# Fitting a nanobody to a Lysobacter histidine kinase

Picture a methionine on the face of a helix, its flexible, greasy side chain within reach of a binder. It belongs to our target, a histidine kinase from Lysobacter, possibly just one domain of it.

Here is the target: MSVPLDDATERQWRHGLRNELNVITMAVSTALAMLDHGAEPERIREHLKRAEAGCKRCRTMVMDPRDAAEHP

And our starting nanobody: QVQLQESGGGLVQAGGSLRLSCAASGRISSLKFAGWYRQAPGKEREFVATIDSDGRTYYADSVKGRFTISRDNAKNTVYLQMNSLKPEDTAVYYCAAFVRVPLGGRRLIGEPAYWGQGTQVTVSS

Every structure and binding outcome here is computed, with no experiment behind it. I number each chain sequentially, without an antibody scheme.

That methionine is Met26, and the binder's Ala96, Phe98 and Trp115 gather around it. Nearby, binder carboxylates meet target Arg43 and Arg50. Each round mutates the baseline, our best binder so far, and is judged against it.

## Phenylalanine 98 to tyrosine, proline 112 to tryptophan

We begin in CDR3. Phe98 rests against target Met26, Ala27, His47 and Arg50, while Pro112 has no regular partner. This pair is likely a wash, so the baseline stays. No reliable structure emerges, though tyrosine may be tolerated because it keeps the ring.

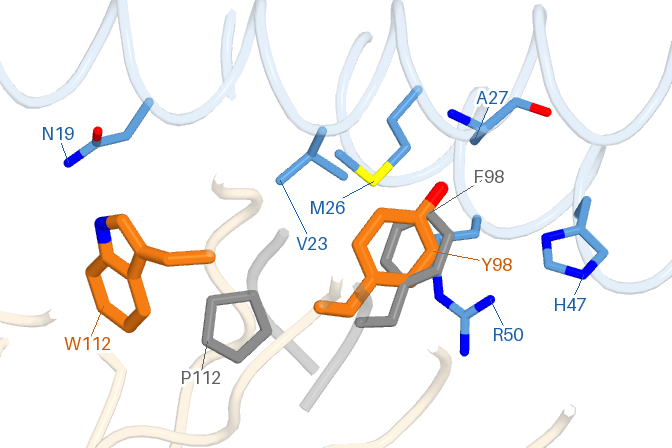
Phenylalanine 98 to tyrosine and proline 112 to tryptophan near target Met26 and Arg50, with old side chains gray, new ones orange and target residues blue. The close-ups each come from a single predicted structure, whose polar contacts are dashed; some don't hold up in repeat predictions, and the text doesn't count them.

## Alanine 34 to tryptophan

Ala34, in CDR1, makes no lasting target contact. Where this mutation is made, predicted affinity slips. The binder's placement is uncertain, but I suspect the large ring crowds the nanobody's own fold.

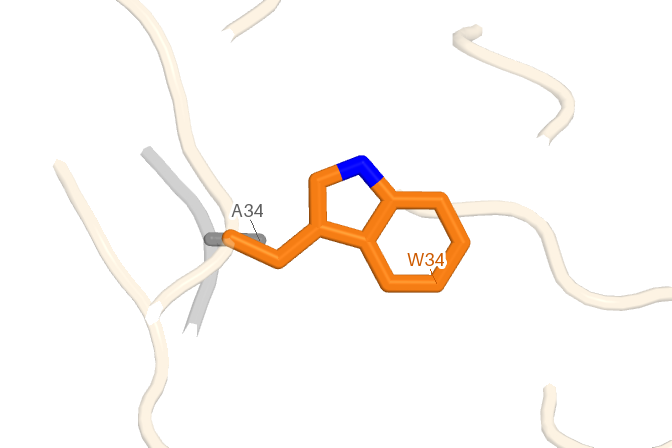
Alanine 34 to tryptophan, overlaid on the earlier pose, with no target residue close enough to draw.

## Alanine 96 to glutamate, arginine 107 to leucine

In CDR3, Ala96 touches target Met26, and Arg107 has no steady partner. The way I see it, this pair is a predicted loss for binding. The geometry is unresolved. A charge beside methionine could be costly, though either mutation may be responsible.

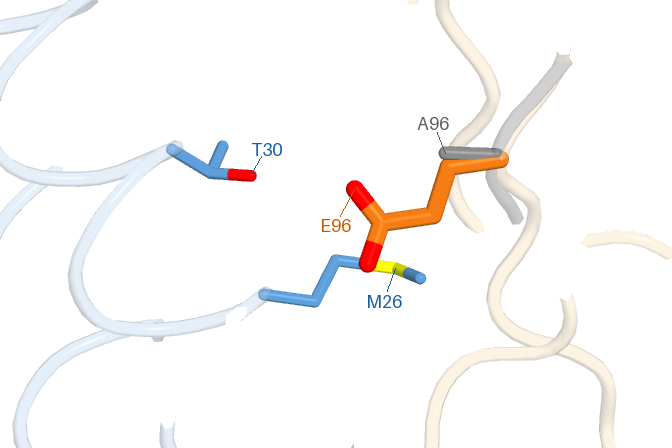
Alanine 96 to glutamate, overlaid on the earlier pose beside target Met26 and Thr30.

## Aspartate 54 to tyrosine

Asp54, in CDR2, forms a salt bridge with target Arg43. Tyrosine is likely a setback. Without a dependable structure, I can only infer that this loop prefers a small acidic residue to a bulky ring.

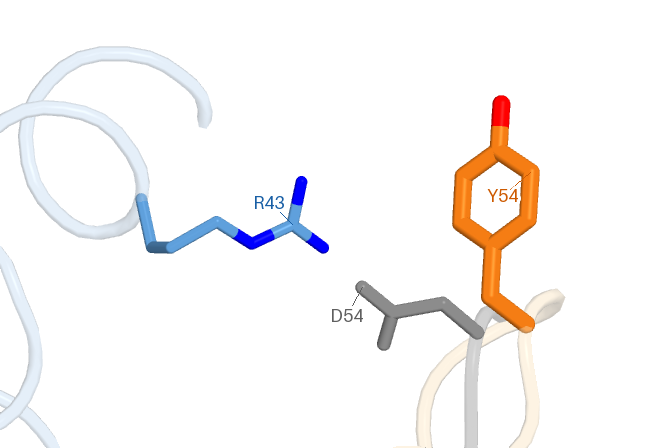
Aspartate 54 to tyrosine beside target Arg43.

## Phenylalanine 33 to asparagine, alanine 113 to phenylalanine

CDR1's Phe33 lies against target Thr30, Met34 and His47, and CDR3's Ala113 against Val23. With both mutations made, modelled affinity slips. One ring goes and another arrives, and no trustworthy structure tells us which matters.

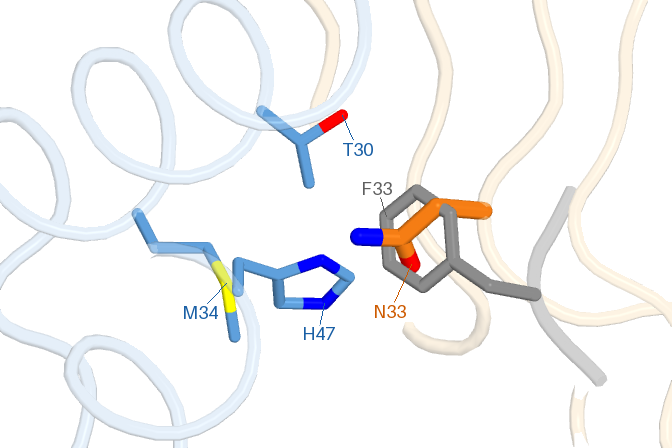
Phenylalanine 33 to asparagine near target Thr30, Met34 and His47.

## Glycine 110 to arginine, proline 112 to arginine

Neither CDR3 residue consistently touches the target. As I read the prediction, this pair is a gain for binding, and it becomes the baseline.

Arg110 forms a salt bridge with target Glu20, while Arg112 leans on target Asn19 and hydrogen-bonds to the Pro72 backbone. Elsewhere, the binder's Glu111 and Ala113 add packing, although Asp54 loses its bridge and Asp52 nears the like-charged target Glu46. Long, positive side chains apparently reach a polar patch that glycine and proline cannot.

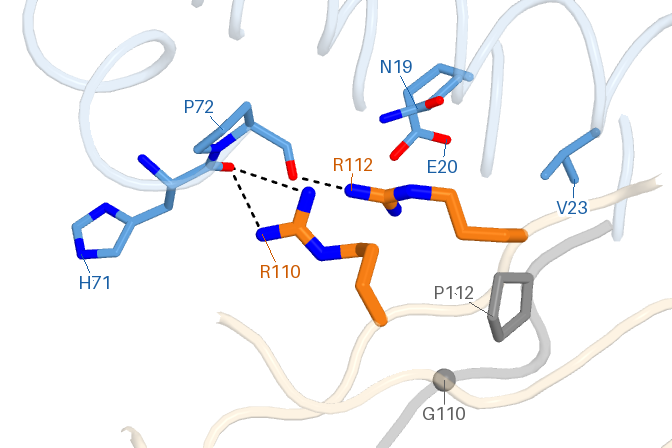
Glycine 110 and proline 112 to arginine near target Asn19, Glu20 and Pro72.

## Phenylalanine 98 to valine, alanine 113 to leucine

Both CDR3 residues now touch target Val23 and Met26, with Phe98 also reaching Ala27 and Arg50, and Ala113 reaching Asn22. This pair is likely a major setback. The binder cannot be placed reliably. Valine may leave a hollow, or leucine may overfill a tight spot.

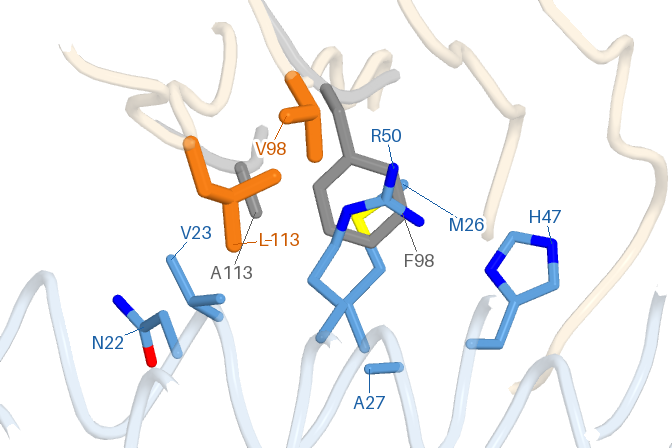
Phenylalanine 98 to valine and alanine 113 to leucine around target Val23 and Met26.

## Arginine 56 to glutamine

CDR2's Arg56 bridges to target Glu46 but presses against the similarly charged Arg43. Where glutamine goes in, predicted affinity is roughly preserved, and we keep the baseline. Gln56 hydrogen-bonds to Arg43, and the binder's Asp54 regains its bridge. Relieving repulsion perhaps offsets losing the attraction to Glu46.

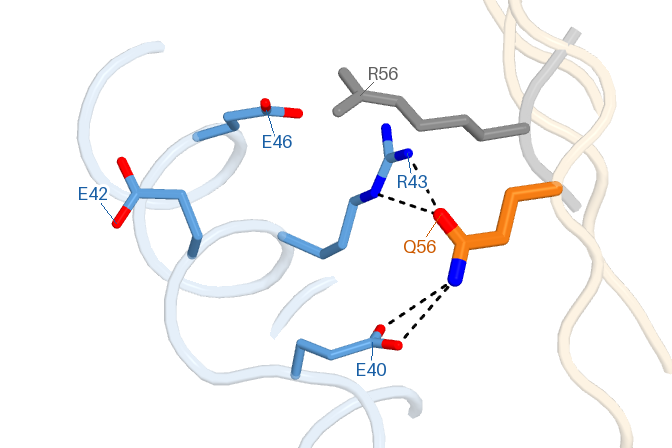
Arginine 56 to glutamine near target Arg43 and Glu46.

## Lysine 32 to glutamate, tyrosine 58 to aspartate

CDR1's Lys32 has no steady partner. CDR2's Tyr58 touches target Met34 and Ala39 and hydrogen-bonds to Arg43. To my eye, this pair is a predicted gain, and we carry both forward.

Asp58 makes a salt bridge with Arg43, Glu32 just grazes target Arg50, and Phe33 regains target Met34. Extra negative charge plausibly suits these arginines, though I cannot divide the credit.

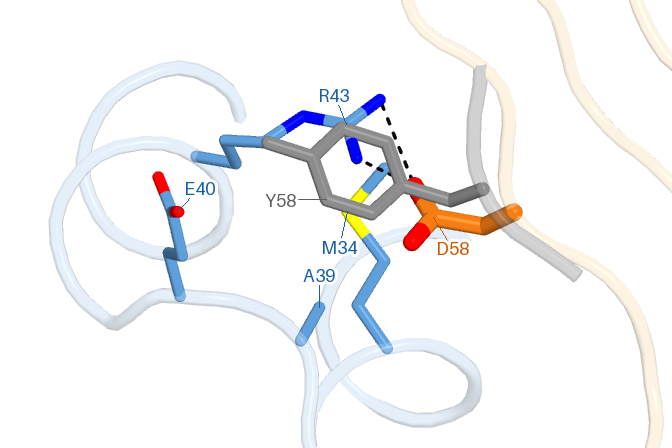
Tyrosine 58 to aspartate near target Met34, Ala39 and Arg43.

## Alanine 97 to valine, glutamate 111 to tyrosine

Back in CDR3, Ala97 brushes target Met26, and Glu111 forms a salt bridge with target Arg50. These mutations are likely a severe setback. No convincing complex emerges. I suspect the missing carboxylate, although valine could also disturb the loop's base.

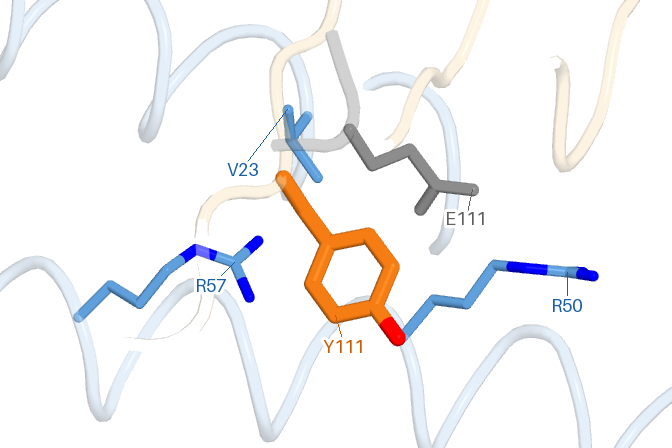
Glutamate 111 to tyrosine near target Val23, Arg50 and Arg57.

## Arginine 56 to glutamate, arginine 112 to threonine

CDR2's Arg56 sits near target Arg43, while CDR3's Arg112 engages target Asn19, Glu20 and Pro72. Where both are replaced, computed affinity plunges. The new contacts are uncertain. Threonine lacks arginine's reach and charge, and glutamate might be repelled by target Glu46.

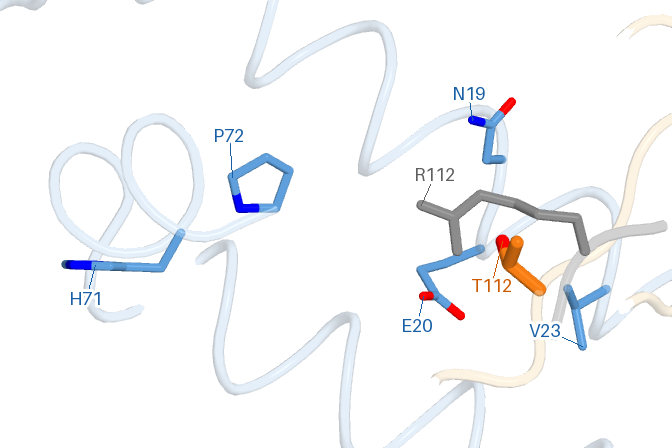
Arginine 112 to threonine near target Asn19, Glu20 and Pro72.

## Phenylalanine 33 to asparagine

This CDR1 mutation returns alone, with Phe33 covering target Thr30, Met34 and His47. The way I see it, it is a modelled gain for binding, and it joins the baseline.

Asn33 hydrogen-bonds to His47, which the binder's Phe98 now touches too. Binder Arg56 and Asp61 gain backbone hydrogen bonds with target Arg43 and His37, while binder Tyr37 loses its bond to Thr30. A compact polar partner may suit the histidine and let neighbors settle. The earlier pair's loss could therefore reflect phenylalanine at 113, or the different baseline.

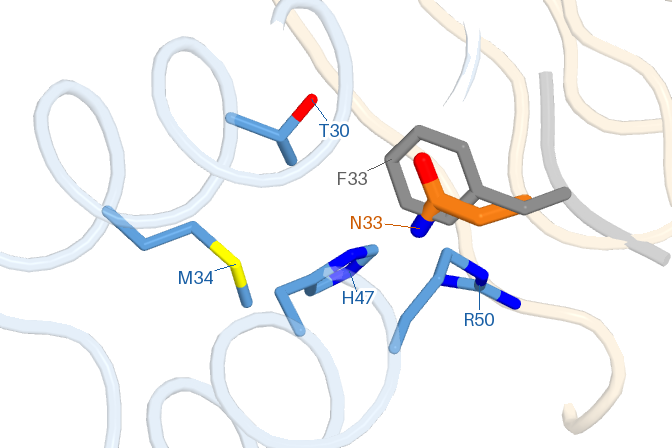
Phenylalanine 33 to asparagine near target Thr30, Met34, His47 and Arg50.

## Phenylalanine 98 to leucine, alanine 113 to phenylalanine

These CDR3 residues share target Val23 and Met26, with Phe98 stretching across to His47 and Arg50. The pair is likely a large setback. No reliable structure results, but greasiness alone seems insufficient here, and shape probably matters.

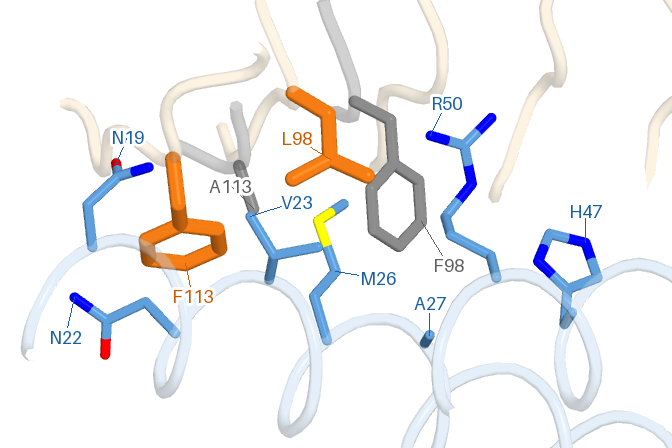
Phenylalanine 98 to leucine and alanine 113 to phenylalanine near target Val23, Met26 and His47.

## Arginine 56 to glutamate, alanine 113 to phenylalanine

CDR2's Arg56 engages target Arg43 and Glu46, and CDR3's Ala113 nestles against target Asn22, Val23 and Met26. With these mutations made, expected affinity falls sharply. Placement is again unclear, leaving charge repulsion and crowding as candidate causes.

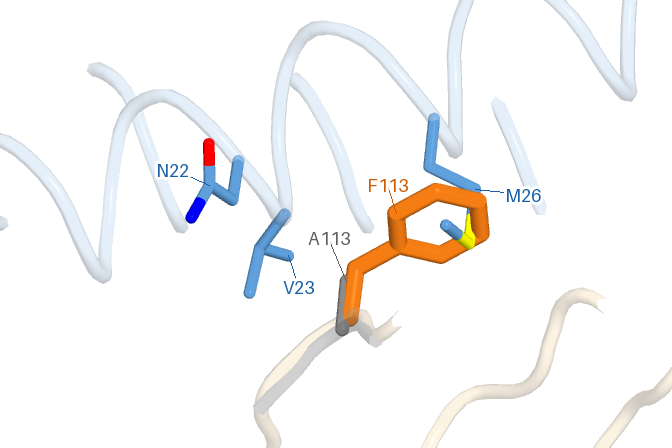
Alanine 113 to phenylalanine, overlaid on the earlier pose beside target Asn22, Val23 and Met26.

## Aspartate 54 to tyrosine, alanine 113 to phenylalanine

CDR2's Asp54 now lacks a steady partner, while Ala113 holds target Asn22, Val23 and Met26. I read this pair as a heavy predicted loss. The binder docks differently, with Tyr54 against target His15, Gly16, Asn19 and Pro72, and Phe113 retaining only Met26. Perhaps the original arrangement cannot accommodate the added bulk.

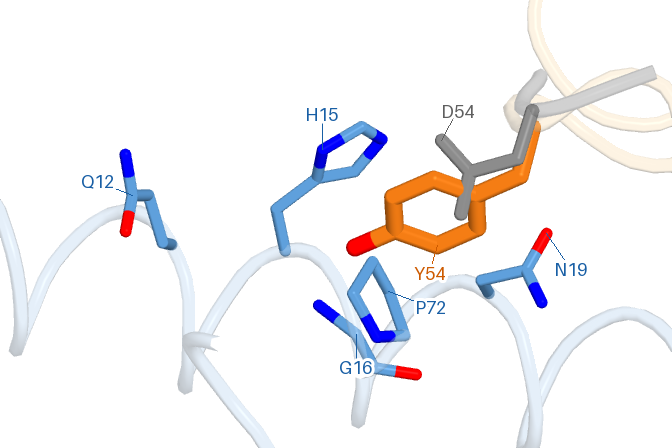
Aspartate 54 to tyrosine near target His15, Gly16, Asn19 and Pro72, with the old binder overlaid on the new pose.

## Aspartate 58 to tyrosine, alanine 113 to phenylalanine

CDR2's Asp58 bridges to target Arg43, and Ala113 occupies the same patch. This combination is likely a substantial setback. Tyr58 touches target Met34 and Ala39 instead, and Phe113 loses target Asn22. The binder's Asp54 recovers its bridge, but Arg56 and Asp61 lose polar contacts. The rings seem poor compensation for that network.

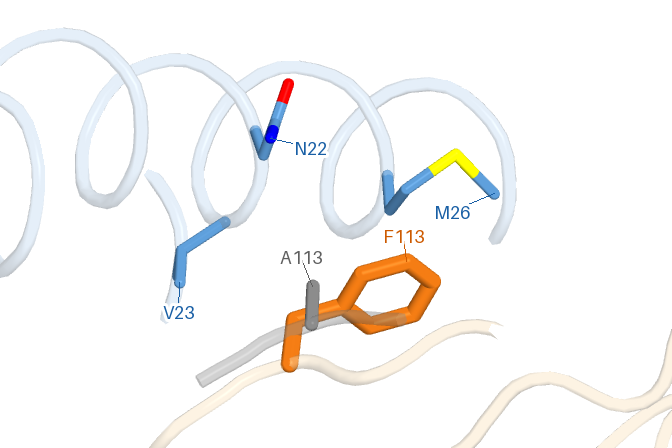
Alanine 113 to phenylalanine beside target Asn22, Val23 and Met26.

## Aspartate 54 to tyrosine

Now this CDR2 mutation comes alone, on a baseline where Asp54 has no lasting target contact. Where it is made, predicted affinity drops steeply. There is no dependable structure, and contacts don't explain the result. Aspartate may support the loop's shape or overall charge.

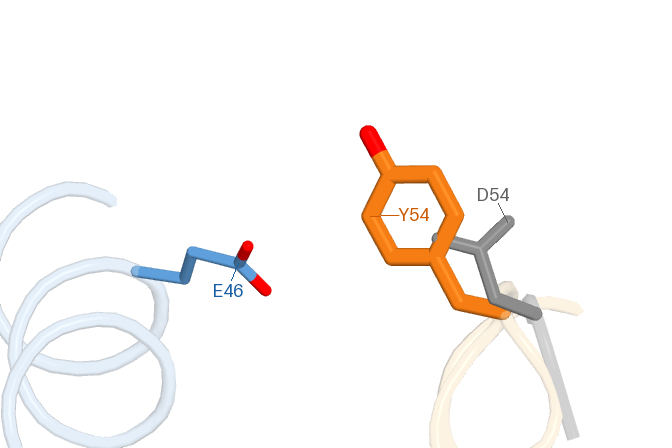
Aspartate 54 to tyrosine, overlaid on the earlier pose near target Glu46.

## The mutations together

Our best design carries lysine 32 to glutamate, phenylalanine 33 to asparagine, tyrosine 58 to aspartate, glycine 110 to arginine and proline 112 to arginine. It is predicted to bind far better than the start, through a confidently modelled interface.

Here is its sequence: QVQLQESGGGLVQAGGSLRLSCAASGRISSLENAGWYRQAPGKEREFVATIDSDGRTDYADSVKGRFTISRDNAKNTVYLQMNSLKPEDTAVYYCAAFVRVPLGGRRLIRERAYWGQGTQVTVSS

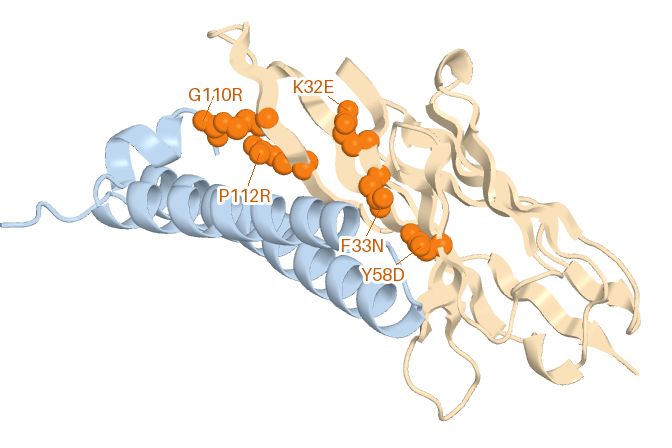
The whole final complex, with the target pale blue, the binder pale orange and mutated side chains as orange spheres.

So what does this target want? Around its Met26, the predictions favor an aromatic residue at binder position 98, framework Trp115, and small side chains at 96 and 113. They favor carboxylates at 52 and 58 for target Arg43 and at 111 for target Arg50, plus asparagine at 33 for target His47. Arginines at 110 and 112 help as a pair, though only 112 keeps steady contacts in the final model.

The predictions discourage tryptophan at 34 and tyrosine at 54, even without direct contacts to lose. They also argue against enlarging 113, removing the ring at 98, putting glutamate at 56 or 96, and stripping the charge from 111 or 112, although those warnings all come from paired mutations.